# Reshaping a nanobody against an HTH merR-type domain-containing protein

The starting design is a 113-residue nanobody with no reliably predicted position on its target, an HTH merR-type domain-containing protein. Every structure here, and every gain, loss or tie, is computed rather than measured.

Target sequence: MTSGHPLPRDPEPSLTIAQVAERTGLSHDTLRYYEKAGLIERVGRTTGNQRRYDTADLAWLEFLLRLRETGMSIADMQCFARLRAEGDTTVADRLAMLREHRADLAGRIRALRRNAAALDDKIDHYERLLHERQTGTDGPA

Starting nanobody: QVQLVESGGGLVQPGRSLRLSCAASGYFNGFSPVAWYRQAPGKQRELVASINIKGGIKYADSVKGRFTISRDNGKNTVYLQMNSLKPEDTAVYYCNVGLVEYWGQGTQVTVSS

Structure prediction before any mutation:
Amino acid sequence: MTSGHPLPRDPEPSLTIAQVAERTGLSHDTLRYYEKAGLIERVGRTTGNQRRYDTADLAWLEFLLRLRETGMSIADMQCFARLRAEGDTTVADRLAMLREHRADLAGRIRALRRNAAALDDKIDHYERLLHERQTGTDGPA
Amino acid sequence: QVQLVESGGGLVQPGRSLRLSCAASGYFNGFSPVAWYRQAPGKQRELVASINIKGGIKYADSVKGRFTISRDNGKNTVYLQMNSLKPEDTAVYYCNVGLVEYWGQGTQVTVSS
Repeated sequence: MTSGHPLPRDPEPSLTIAQVAERTGLSHDTLRYYEKAGLIERVGRTTGNQRRYDTADLAWLEFLLRLRETGMSIADMQCFARLRAEGDTTVADRLAMLREHRADLAGRIRALRRNAAALDDKIDHYERLLHERQTGTDGPA
Repeated sequence: QVQLVESGGGLVQPGRSLRLSCAASGYFNGFSPVAWYRQAPGKQRELVASINIKGGIKYADSVKGRFTISRDNGKNTVYLQMNSLKPEDTAVYYCNVGLVEYWGQGTQVTVSS
């Protein structure tokens, strides 16, 4: 049996845009947008249009995607990224942004829990209606 | 840093099944890609199966139709169901969580009569 299938070696220090797109499920255009929007740094170029993302770039991107998935606006993400690029003098500002985001997320979690409880009550109500239909007025329909 | 513990390996006869588990500490639910890799003695590590952040699943050609990758976000656990095992599946299996690749100790799978 021949091994015509490329095999990964030990983790590489960098990934191409195609590899990042595959792992994240994002399109190349979305990744380019993130670069143009200042969310991720333009990475080192190789010959042609290949861009490579090193370990720090990937950790940053993973963090950004988590912020986005938990509801941070693109504008706030851009602000956070700009502060990060300014260096250690902005650490306190970045922490404040994350604390505010975490508090917003906590509020959203509490609201969802209340809504789930209300939904449970409604489900119980319809279960009772269904039981009454089956044992009371449930005729040939 | 995520801590990963693989388990479920063992010695089995050809044609049998095993289910590997990967317990991850920390938060990885829904927001992290996951993958299983394997490395046989004297060979390079190869991708076996993966789930990207958007839920897209990919398998190595050599395992398609026999292996199934899954995740239980409630338990922070990734699984690899391995059916119809063959001697060439013998390897140390490693799980990986996230874009930054971390490697645990792995779990040995040996398929032999």

Numbering runs sequentially along each chain and follows no antibody scheme. Each round mutates the incumbent, the best binder so far.

## Across the three CDR loops

Round 1 changes Y to F at position 27, V to T at position 100 and E to D at position 101. The predicted call: worse. These mutations in CDR1 and CDR3 are chemically modest, and with neither design placed reliably, contacts cannot explain the loss.

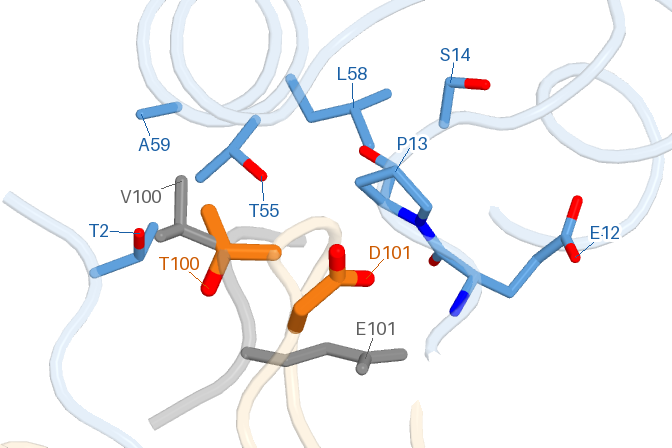
V to T at position 100 and E to D at position 101, old side chains gray and new orange, with target residues including T55, L58 and A59 in blue. Each close-up shows one of several predicted models, with close polar atoms joined by dashes; the discussion ignores those that don't recur across predictions.

Round 2 changes P to E at position 33, N to R at position 52 and L to S at position 99. The computed annotation is affinity-reducing. CDR1 and CDR2 each gain a charge and CDR3 loses a hydrophobic side chain, but no dependable interface emerges.

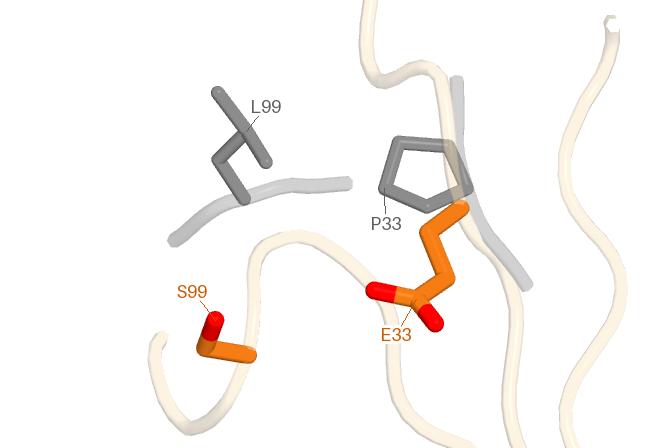
L to S at position 99 and P to E at position 33, with no target residue near enough to draw.

In round 3, with F to L at position 31 and N to L at position 52, the binder is expected to bind worse. CDR1 gives up a ring and CDR2 an amide. Placement remains uncertain, and so does the cause.

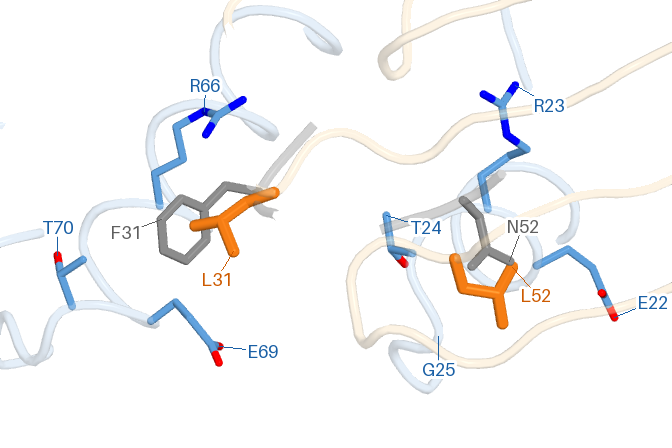
N to L at position 52 and F to L at position 31, with target R23, T24, R66 and E69.

Round 4 repeats N to L at position 52, adding G to T at position 98 and L to D at position 99. The modelled call: worse. CDR3 loses a flexible glycine and gains a charge, again without contacts firm enough to interpret.

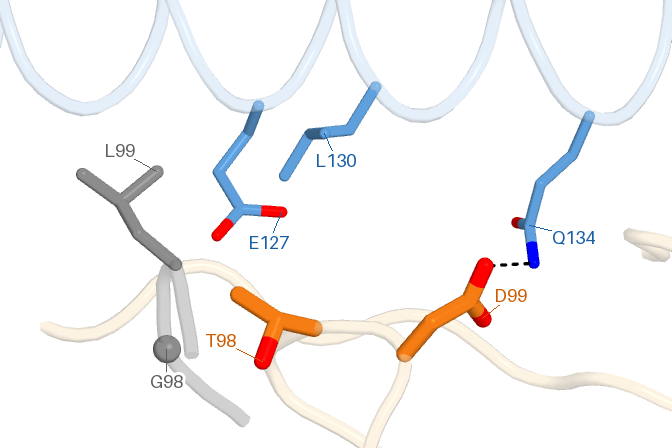
L to D at position 99 and G to T at position 98, with target E127, L130 and Q134.

Round 5 changes F to Q at position 31 and V to S at position 100, a pair predicted to be affinity-reducing. Both mutations remove hydrophobic surface, which may matter, though the binding geometry is unresolved. The starting design remains the incumbent.

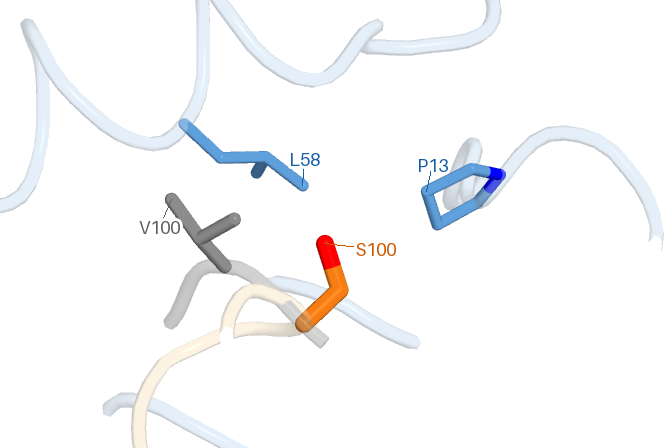
V to S at position 100, with target P13 and L58.

## The loops and the target's helices

In round 6, with I to F at position 53 and V to Y at position 100, the binder is predicted to bind better and becomes the incumbent. It now has a credible pose. In CDR2, F53 rests against target T24, L65, R66 and E69, and its backbone hydrogen-bonds to that of target R23. In CDR3, Y100 hydrogen-bonds to target E12 and lies against E12 and L15. Broad aromatic rings plausibly help seat the loops, but neither mutation can be credited alone.

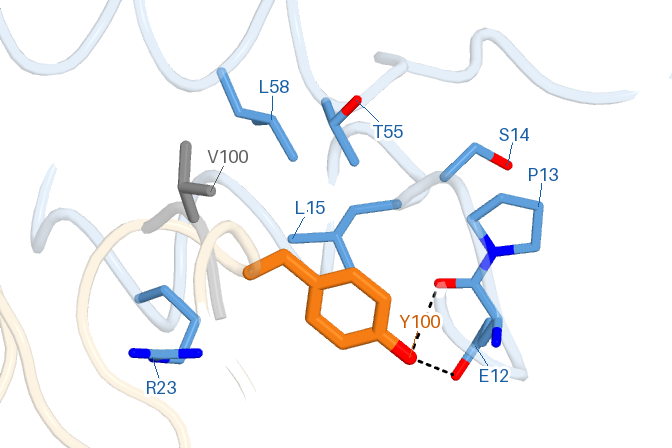
V to Y at position 100, with target E12, L15, T55 and L58.

Round 7 changes F to Y at position 31 and N to D at position 96. The computed annotation is strongly affinity-reducing. In the incumbent, F31 only grazes target R66, while N96 hydrogen-bonds to target R23. An aspartate might seem a natural partner for that arginine, yet the variant can no longer be placed reliably, and the old contacts do not say why.

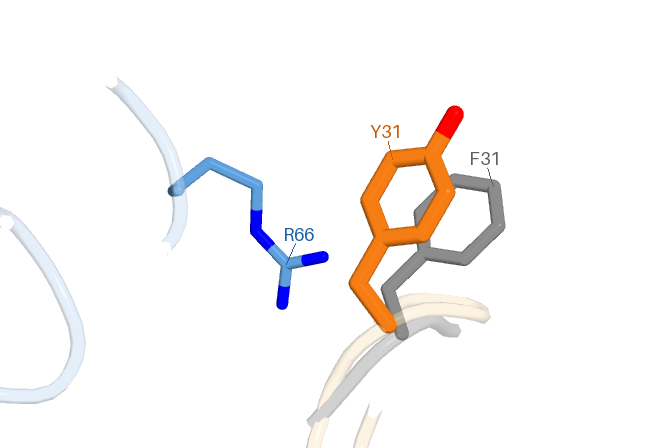
F to Y at position 31, with target R66.

In round 8, with P to W at position 33, Y back to V at position 100 and E to Q at position 101, the binder is expected to bind far better. All three carry forward.

Binder P33 only brushes target R23 and E62, whereas W33 packs against R23, and a tryptophan ring generally suits arginine's flat, charged end. Binder E101 sits near the like-charged target E62, so neutral Q101, which contacts target L15, probably relieves a repulsion. V100 exchanges the tyrosine's contacts for nonpolar ones with target L58 and A59.

The binder also shifts. Its S32 meets target E62, while its R45, K58 and G98 lose contacts with target P11, E22 and R23, respectively. The gain belongs to the combination.

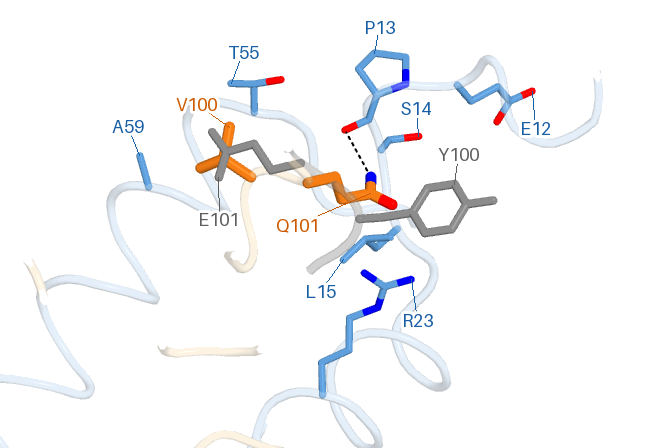
Y to V at position 100 and E to Q at position 101, with target E12, L15, R23 and A59.

Round 9 changes F to D at position 53, K to R at position 54 and V to T at position 100. The predicted call: far worse. D53 keeps the backbone bond to target R23 and the contact with T24, but loses L65, R66 and E69. T100 loses target L58. New hydrogen bonds join binder R54 to the backbone of target G25, and the backbones of binder L99 and T100 to target E62. They apparently cannot repay the lost packing.

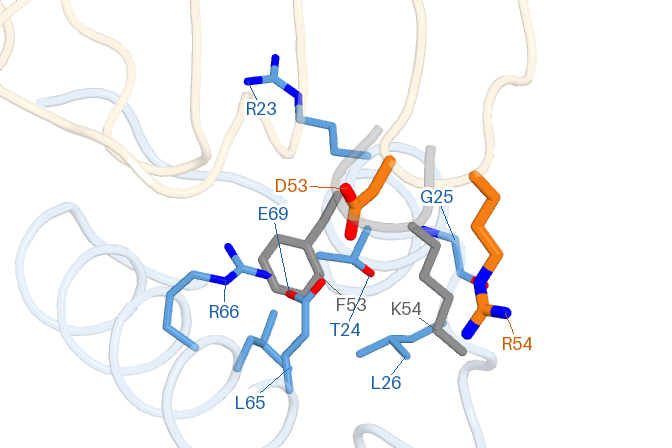
F to D at position 53 and K to R at position 54, with target R23, T24, G25 and L65.

## CDR1 and the neighboring loops

Round 10 changes Y to H at position 27 and L to H at position 99. The modelled annotation is strongly affinity-reducing. The incumbent's Y27 hydrogen-bonds to target E62, and its L99 nestles among target T24, L58, L61 and E62. The variant has no trustworthy pose. Histidine is shorter than tyrosine and more polar than leucine, so either site could suffer.

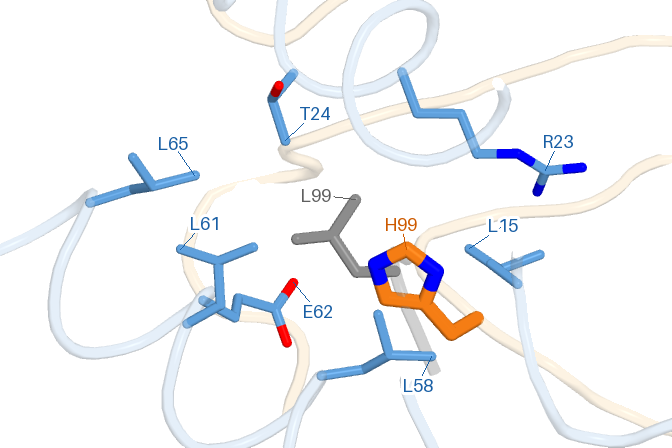
L to H at position 99, with target T24, L58, L61 and E62.

In round 11, with F to Y at position 28, N to I at position 29 and G to S at position 30, the binder is predicted to bind better and takes over as incumbent. Beforehand, F28 makes no lasting contact, and N29 and G30 merely skim target R66. Now Y28 and S30 both form backbone hydrogen bonds with R66, while I29 has no steady partner.

Binder Y27 and F53 gain packing against target E62, and binder F31 replaces F53 against target E69. Binder S32 and Q101 lose their packing against target E62 and L15, respectively. Because the new bonds involve backbone, the benefit may come from loop shape.

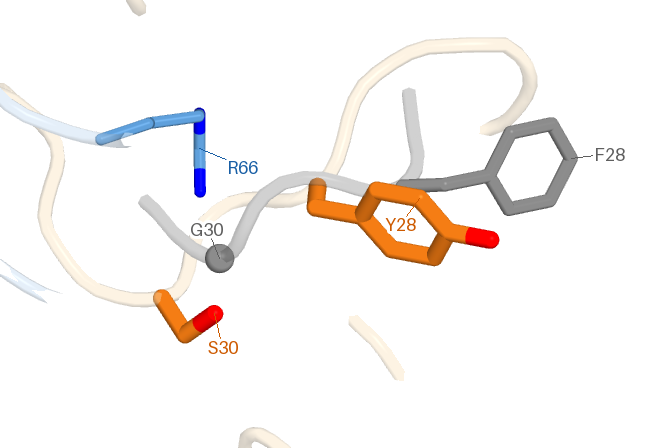
G to S at position 30 and F to Y at position 28, with target R66.

## CDR3 and the surrounding contacts

Round 12 changes S to G at position 32, K to Q at position 54 and V to P at position 100. The predicted call: about the same, so the incumbent stays. G32 drops faint contacts with target E62 and R66. Q54 still touches target G25 and adds a hydrogen bond to the backbone of T24. P100 retains target L58 and A59, trading T55 for E62. Binder Y37 gains a bond to target R23 as binder S30 loses its bond to R66. These exchanges seem to cancel.

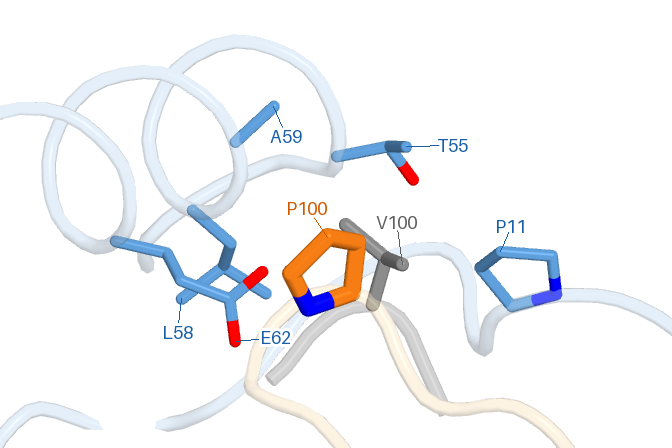
V to P at position 100, with target T55, L58, A59 and E62.

Round 13 changes N to K at position 52, F to D at position 53 and Q to W at position 101. The computed annotation is strongly affinity-reducing. All three incumbent residues touch target R23, with Q101 also hydrogen-bonding to it, and the variant loses its defined placement. Lysine may repel the arginine, aspartate removes a packing ring, and tryptophan may crowd the site.

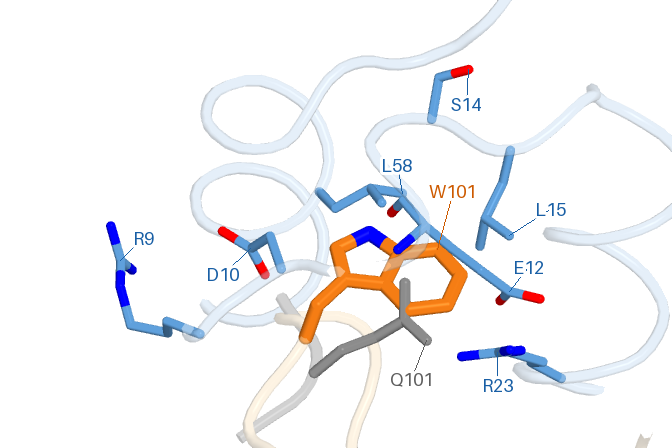
Q to W at position 101, with target L15, R23 and L58.

In round 14, with Y to Q at position 27, N to D at position 52 and L to P at position 99, the binder is expected to bind far worse. The incumbent's Y27 holds target E62, its N52 touches R23, and its L99 contacts R23, T24, L58, L61 and E62. No reliable pose survives. Proline may fill leucine's space poorly or distort CDR3, though its effect is not isolated.

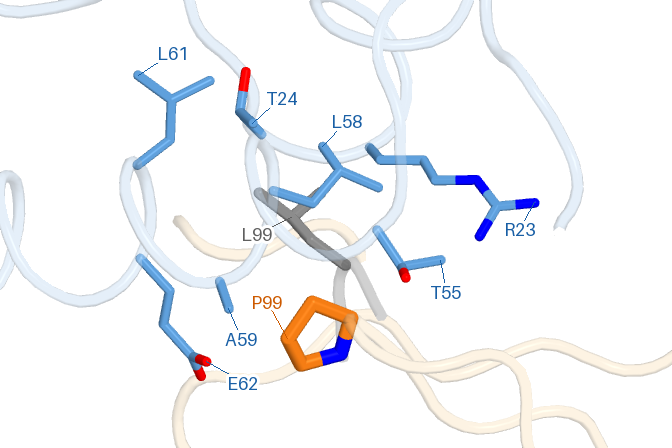
L to P at position 99, with target R23, T24, L58, L61 and E62.

Round 15 changes Y to S at position 28, F to L at position 31 and L to N at position 99. The modelled call: far worse. S28 preserves the backbone bond with target R66, and L31 keeps target E69 while adding R66. N99 hydrogen-bonds to target R23 but retains only L58 of the leucine's packing partners.

As the binder shifts, its S32, N52 and F53 gain contacts with target R66, T24 and L61, respectively. However, its Y27 stops packing against E62, and its V100 leaves L58 and A59. Lost nonpolar packing around CDR3 is the likeliest explanation.

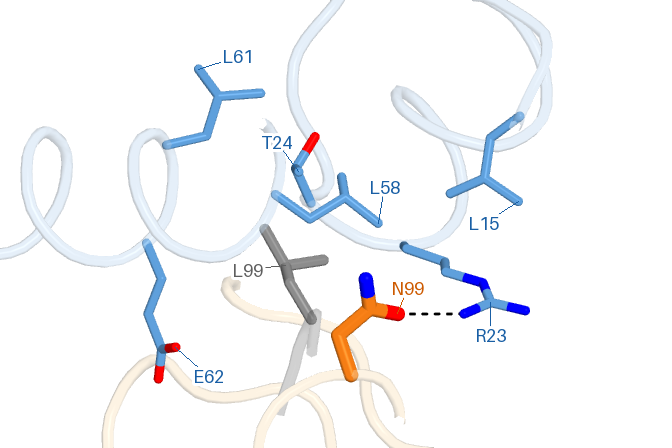
L to N at position 99, with target R23, T24, L58 and L61.

## The whole interface

The best design is the incumbent from round 11, predicted to bind far better than the start, through a confidently modelled interface. It differs from the start by carrying Y28, I29, S30, W33, F53 and Q101.

Final nanobody: QVQLVESGGGLVQPGRSLRLSCAASGYYISFSWVAWYRQAPGKQRELVASINFKGGIKYADSVKGRFTISRDNGKNTVYLQMNSLKPEDTAVYYCNVGLVQYWGQGTQVTVSS

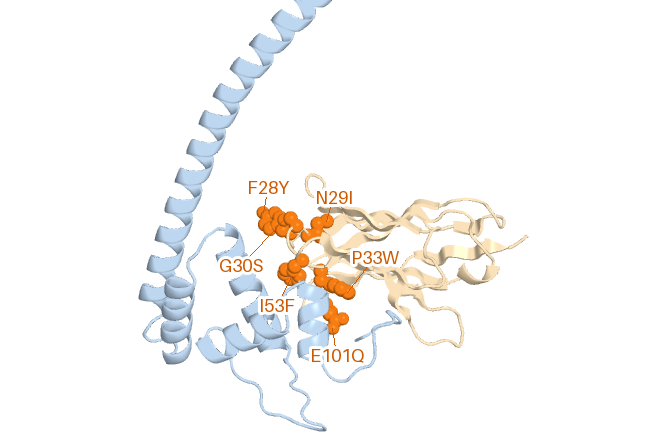
The final complex, target pale blue and binder pale orange, with side chains that differ from the start as orange spheres.

The predictions favor a hydrophobic center. That means an aromatic ring at binder position 53 against target T24 and L65, leucine at 99 against target L58 and L61, and a compact nonpolar residue at 100, valine or perhaps proline, against target L58 and A59.

Around target R23, they favor tryptophan at binder position 33 and neutral amides at 52 and 101. In CDR1, they favor Y27 bonding to target E62, F31 against target E69, and a loop shape that allows backbone bonds with target R66. At the edges, binder K54 touches target G25, binder K58 forms a salt bridge with target E22, and framework W103 rests on target L7.

The predictions disfavor polar residues or proline at binder position 99, aspartate at 53, small hydroxyl side chains at 100 and, probably, a negative charge at 101. These preferences are inferred from grouped mutations, but together they suggest that extra hydrogen bonds do not make up for lost packing on this target.